Biochemist: The target is an NPCBM/NEW2 domain-containing protein from an unclassified Streptomyces: MSTTGQKGRMLRRAAVAVCAVLAATFTGTTTGVGTAAEPRPDVVYLIAAAPLDGAVVRGGAEVNGRVYPRSIVQRVGPADPVNQVEYHLGRHWKSFLATVGLRDDSPTGGTVSFEVSLDGTPVHRTELTVGQSRDIVVDTGGAFRMKLTVTGPGWQGGINYGAWGDARLTTS

The binder is a nanobody, starting as: EVQLVESGGGLVQAGGSLRLFCAASGFTVSDYDMAWLRQAPGKRREWVALISDDGETDYADSVKDRFTISRDNAKNTVSLQMNSLKPEDTAIYFCARLLLIGYFLWGQGTQVTVSS

Where do they meet?

Structural biologist: Numbering each chain sequentially, the binder's CDR1 and CDR2 face the target's strand residues His88 and Arg145 and loop residues Arg91, His92 and Phe144. CDR3 reaches the target's Pro41, Ala50 and Trp93. All structures and binding effects here are computed estimates that experiments would have to confirm.

Biochemist: The first step changes the binder's Leu50, against the target's Leu52 and Arg145, to Tyr, and Arg97, hydrogen-bonded to the target's Thr35, to Gly. Would this outcompete the starting design?

Structural biologist: No, it is predicted to lose badly, with no reliable docking. Tyrosine may crowd the interface, or glycine may loosen CDR3.

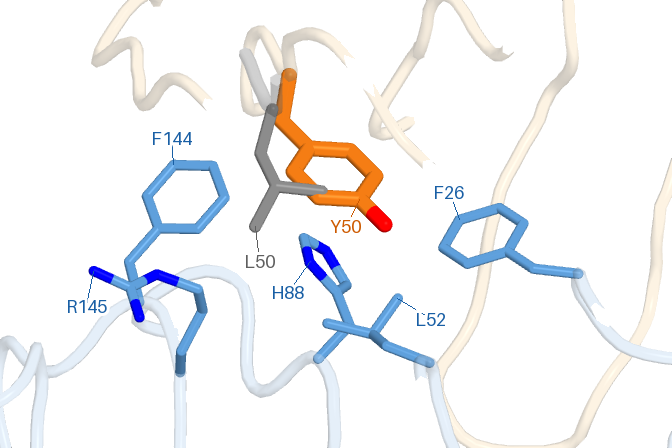
Leu50 to Tyr near the target's Leu52 and Arg145, with the old side chain gray, the new one orange and target residues blue. The close-ups each come from a single predicted structure, whose polar contacts are dashed; the description keeps to bonds found in a majority of the models.

Biochemist: The binder's Asp58 forms a salt bridge with the target's Arg145, and Leu98 rests on the target's His88. With Asp58 to Val and Leu98 to Ser, is binding stronger or weaker?

Structural biologist: Much weaker, in the prediction, and the placement is uncertain. Valine cannot pair with arginine and serine offers less packing, so either could be responsible.

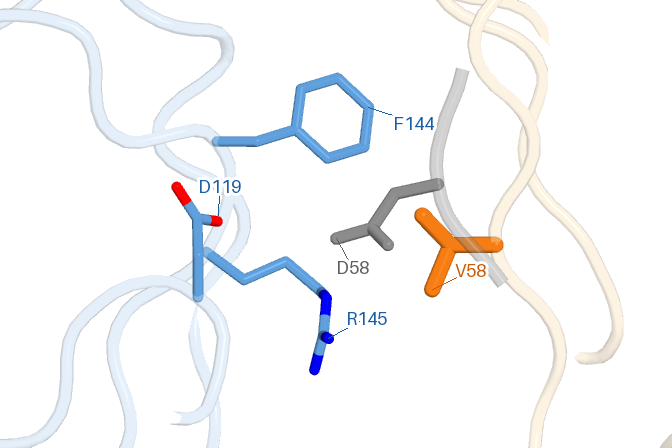
Asp58 to Val near the target's Phe144 and Arg145.

Biochemist: Binder residues Ser52 and Glu56 touch the target's Phe144, and Glu56 also meets Arg91. Do Ser52 to Phe and Glu56 to Asn leave affinity intact?

Structural biologist: No, predicted affinity drops sharply, and no credible complex emerges. The ring may not fit, and asparagine removes a charge beside an arginine.

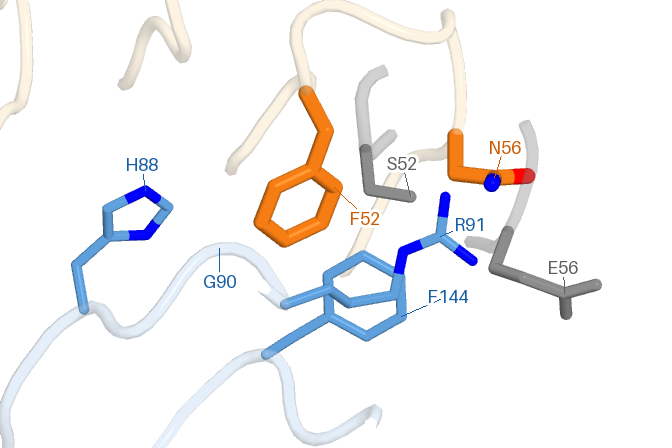
Ser52 to Phe and Glu56 to Asn near the target's Arg91 and Phe144.

Biochemist: At positions we've met, is Glu56 to Leu with Arg97 to His a stronger binder?

Structural biologist: No, it is modelled as weaker. Leu56 still lies against the target's Arg91 and Phe144, but His97 has no lasting contact. New packing by the binder's Leu100 apparently cannot offset the lost charge or the lost Thr35 hydrogen bond.

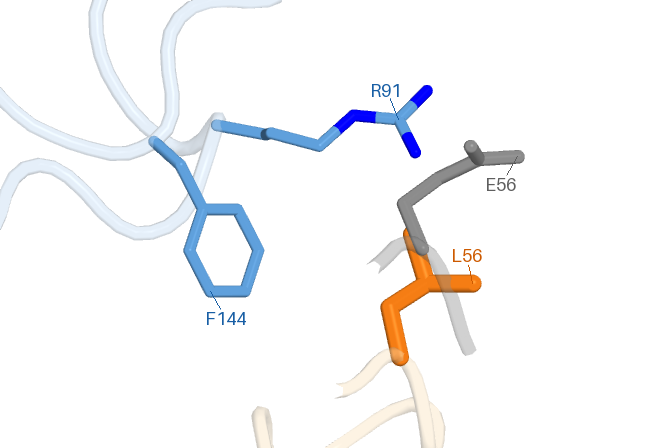
Glu56 to Leu near the target's Arg91 and Phe144.

Biochemist: Would Glu56 to Asp, beside the target's Arg91, with Leu98 to Glu, beside its His88, outcompete the running best?

Structural biologist: Yes, it is predicted to, and both mutations carry forward. Asp56 makes a salt bridge with Arg91, perhaps because the shorter chain places the charge better, while Glu98 only grazes His88. The binder shifts, losing Asp33's salt bridge to the target's Arg40, but its Ile101 gains the target's Ala49 and Tyr87 and a backbone hydrogen bond with Ala50. Neither mutation can take sole credit.

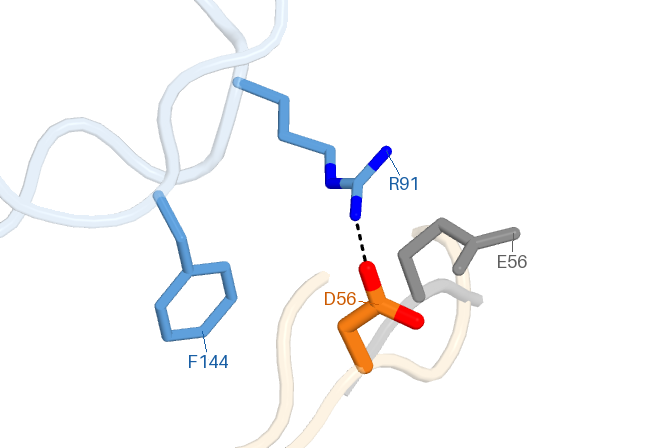
Glu56 to Asp near the target's Arg91 and Phe144.

Biochemist: The binder's Tyr103 now lies against the target's Val16, Cys19, Ala49 and Ala50. Does Tyr103 to Ile make it stronger or weaker?

Structural biologist: Stronger, by prediction, so it is kept. Ile103 only brushes the target's Ala48 to Ala50, but the binder's Leu100 gains Pro41 and Ile101 gains Leu169. Shedding the ring may let CDR3 seat better.

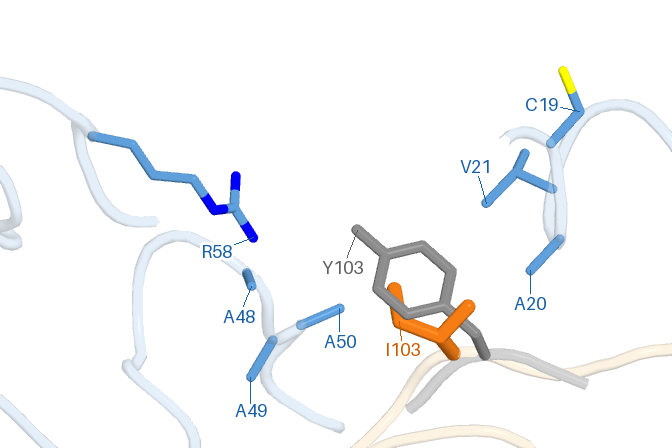
Tyr103 to Ile near the target's Cys19, Ala48, Ala49 and Ala50.

Biochemist: The binder's Leu99 skims the target's Ala20, while Ile101 nestles among its Val44, Ala49, Tyr87, Trp93 and Leu169. Does affinity survive Leu99 to Ser and Ile101 to Val?

Structural biologist: No, computed affinity falls steeply. Ser99 makes no consistent contact. Val101 keeps the backbone hydrogen bond but loses Val44 and Leu169, suggesting it underfills the hydrophobic pocket, though the serine may contribute.

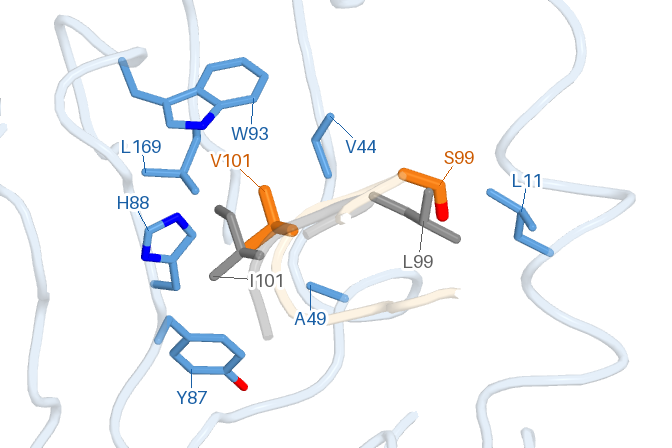
Ile101 to Val and Leu99 to Ser, with the target's Val44, Tyr87, Trp93 and Leu169.

Biochemist: The binder's Thr57 lightly touches the target's Phe144. Is Thr57 to Ser with Leu99 to Phe stronger than the running best?

Structural biologist: No, it is predicted to be equivalent, and is not kept. Ser57 stays marginal and Phe99 finds no stable partner, so both positions look peripheral.

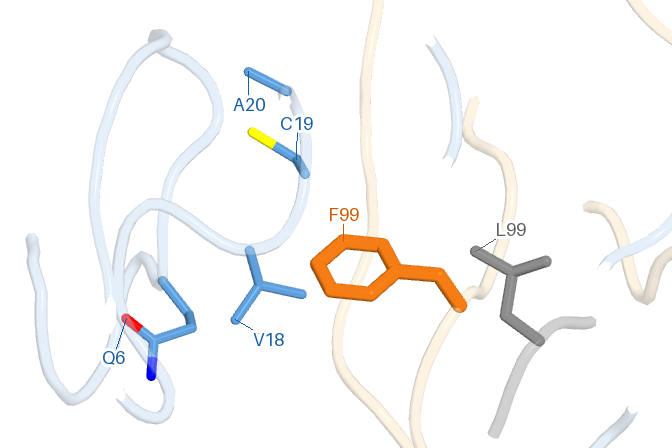
Leu99 to Phe near the target's Cys19 and Ala20.

Biochemist: The binder's Asp33 hydrogen-bonds to the target's His88 and His92, and Gly102 just reaches the target's Ala50. Would Asp33 to Thr with Gly102 to Pro outcompete the running best?

Structural biologist: No, it is expected to lose heavily. The binder docks differently, with Thr33 holding only His88 and Pro102 grazing the target's Pro41 and Val44. The lost bond could matter, as could proline's constraint on the loop.

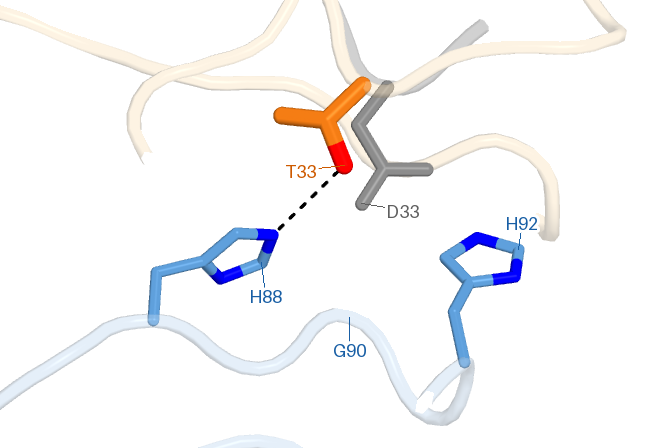
Asp33 to Thr near the target's His88 and His92.

Biochemist: Take the pocket residue Ile101 to Gln, and its neighbor Gly102 to Val. Stronger or weaker?

Structural biologist: Far weaker, as modelled. Gln101 leaves the pocket for the target's Pro41, Val102 presses on Ala50, and CDR2 loses contacts with Phe144. A polar amide probably suits that pocket poorly, and valine may add crowding.

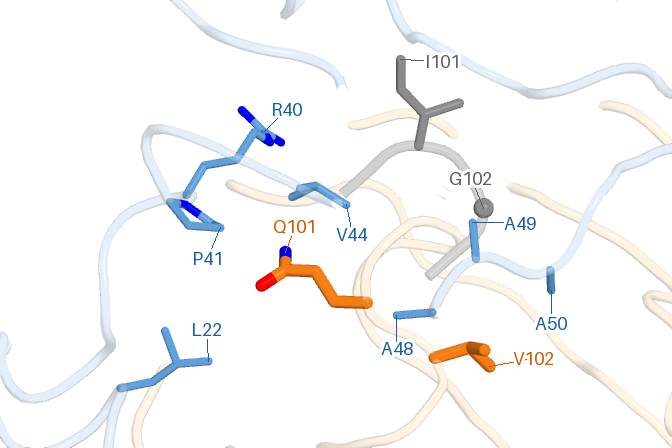
Ile101 to Gln and Gly102 to Val near the target's Pro41, Val44 and Ala50, with the old binder overlaid on the new pose.

Biochemist: Does Ile101 to Phe, on its own, leave affinity intact?

Structural biologist: No, predicted affinity drops a long way. The ring keeps only the target's Val44 and Trp93, and the backbone bond to Ala50 disappears. The pocket seems to select for shape as well as hydrophobicity.

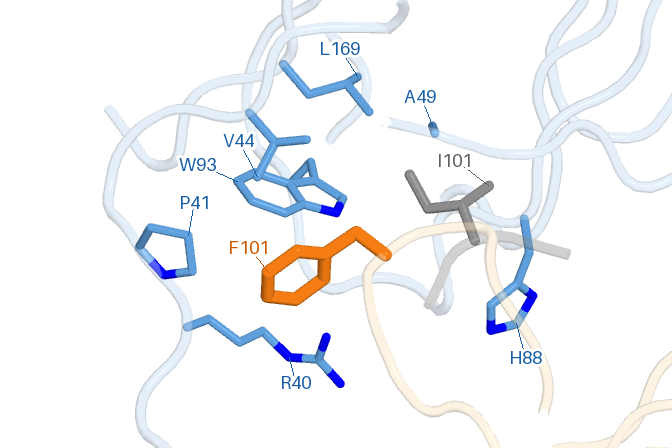
Ile101 to Phe near the target's Val44, Trp93 and Leu169.

Biochemist: Asp33 bridges the target's two histidines. Is Asp33 to Tyr a stronger binder?

Structural biologist: No, it is predicted to be much weaker, without a dependable binding position. A compact carboxylate can apparently engage both histidines in a way that neither tyrosine nor threonine reproduces.

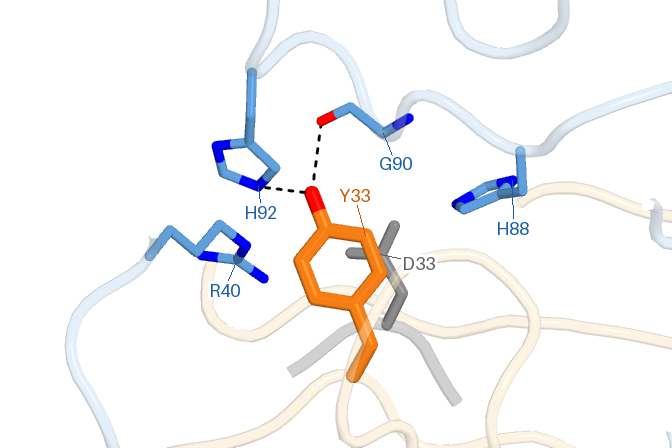
Asp33 to Tyr near the target's His88 and His92.

Biochemist: The binder's Leu100 sits against the target's Pro41, Val44 and Ala48. Would Leu100 to Tyr, with Thr57 to Ile at the edge of Phe144, beat the running best?

Structural biologist: No, the prediction puts it far behind. Tyr100 retains only Val44, and Ile57 has no persistent contact. The ring may fit badly, though the isoleucine could share the blame.

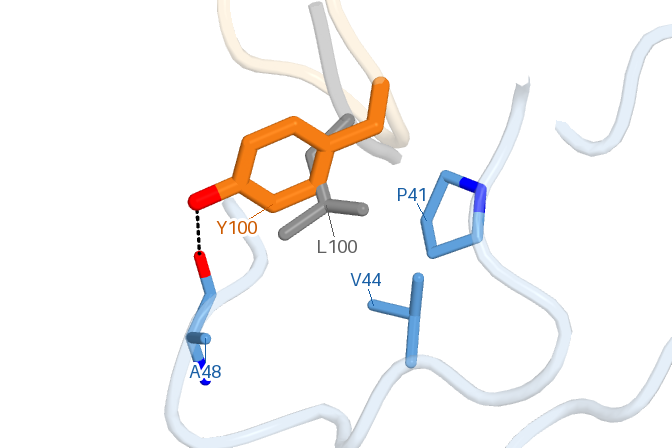
Leu100 to Tyr near the target's Pro41, Val44 and Ala48.

Biochemist: The binder's Gly26 makes slight contact with the target's Thr35. Is Gly26 to Lys stronger or weaker?

Structural biologist: Neither; predicted binding is comparable, so glycine stays. Lys26 has no regular partner and probably faces solvent.

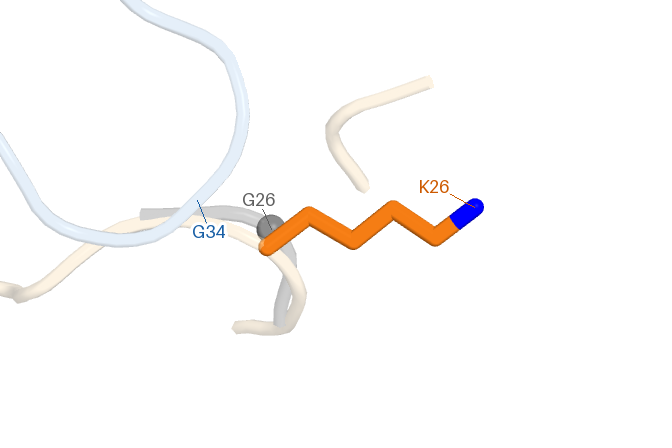
Gly26 to Lys near the target's Gly34, with the old binder overlaid on the new pose.

Biochemist: The binder's Leu50 now touches the target's Leu52 and His88, and Asp58 still pairs with Arg145. Do Leu50 to Ile and Asp58 to Thr preserve affinity?

Structural biologist: Yes, computed affinity is intact, though the running best stands. Ile50 keeps the same partners and Thr58 hydrogen-bonds to Arg145, so a neutral polar group seems able to replace the salt bridge.

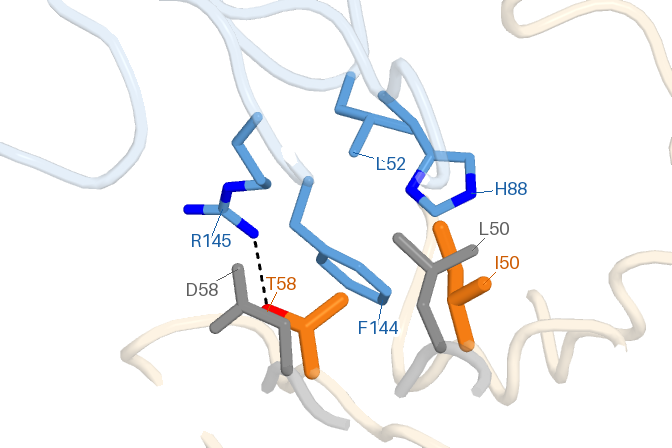
Asp58 to Thr and Leu50 to Ile near the target's Leu52, His88 and Arg145.

Biochemist: Is Gly102 to Ala alone, beside the target's Ala50, a stronger binder?

Structural biologist: No, it is predicted to be far weaker. Ala102 contacts Ala50 more closely and the binder shifts. Together with the proline and valine variants, this suggests the loop needs glycine's small size or backbone freedom.

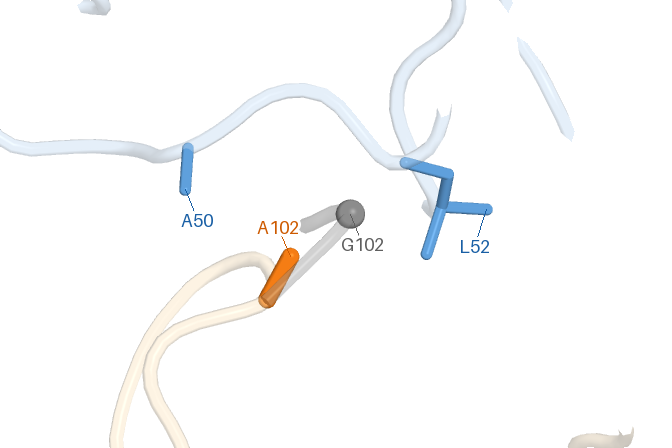
Gly102 to Ala near the target's Ala50 and Leu52.

Biochemist: The binder's Ser52 rests on the target's Phe144, and Asp53 skims its Arg40 and His92. Would Ser52 to Asn with Asp53 to Thr outcompete the running best?

Structural biologist: Yes, it is expected to, and both carry forward. Asn52 keeps Phe144 and hydrogen-bonds to the backbone of the target's Gly90, while Thr53 settles against His92. Modest polar side chains seem to fit this loop, though their contributions can't be separated.

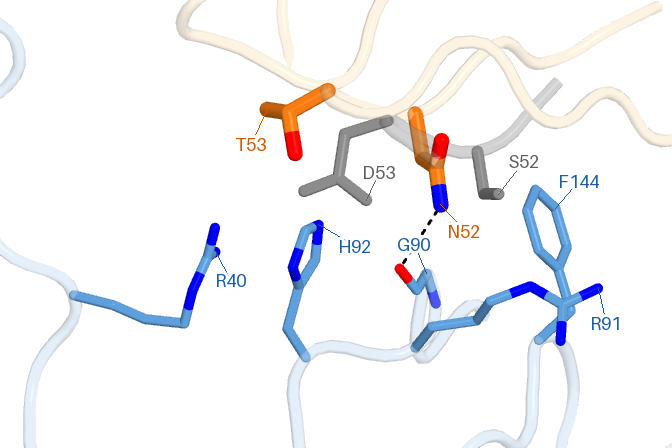
Ser52 to Asn and Asp53 to Thr near the target's Gly90, His92 and Phe144.

Biochemist: Asp58 lies against the target's Phe144 and pairs with Arg145. Is Asp58 to Trp stronger or weaker?

Structural biologist: Weaker, in the prediction. Trp58 touches both, but the salt bridge is gone and the binder's Trp47 loses Arg145. Bulk seems a poor substitute for a polar partner.

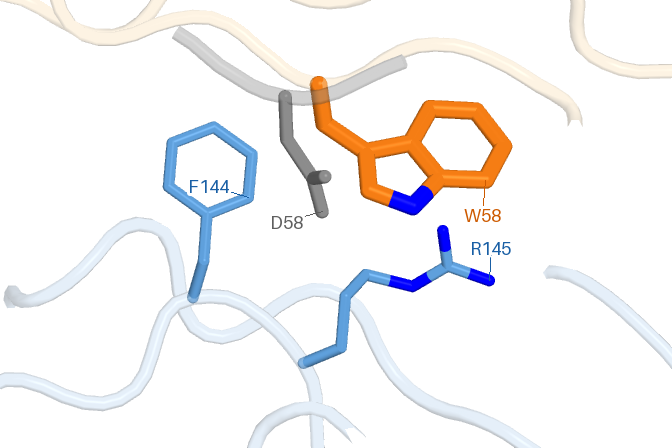
Asp58 to Trp near the target's Phe144 and Arg145.

Biochemist: Which design is best overall?

Structural biologist: The one carrying Ser52 to Asn, Asp53 to Thr, Glu56 to Asp, Leu98 to Glu and Tyr103 to Ile. It has a confidently modelled interface and is predicted to bind far better than the start: EVQLVESGGGLVQAGGSLRLFCAASGFTVSDYDMAWLRQAPGKRREWVALINTDGDTDYADSVKDRFTISRDNAKNTVSLQMNSLKPEDTAIYFCARELLIGIFLWGQGTQVTVSS

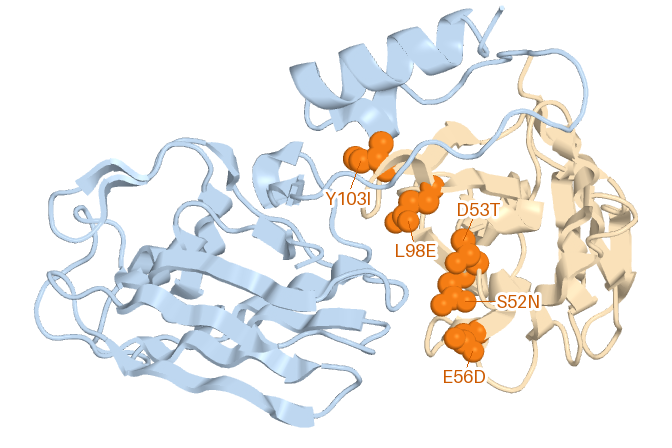
The final complex, with the target pale blue, the binder pale orange and side chains that differ from the start as orange spheres.

Biochemist: What does this target want from a binder?

Structural biologist: In CDR3, the predictions favor Ile101 in the target's hydrophobic pocket, flanked by Leu100 and Gly102, with isoleucine over tyrosine at 103. In CDR1 and CDR2 they favor compact polar residues: Asp33 for the target's His88 and His92, Asn52 and Thr53 along Gly90 to His92, Asp56 for Arg91, and Asp or Thr at 58 for Arg145. Binder position 50 accepts Leu or Ile against the target's Leu52.

They disfavor aromatics at binder positions 33, 58 and 101, and even alanine at 102. Aromatics at 50, 52 and 100 also look risky, though each appears only alongside another mutation.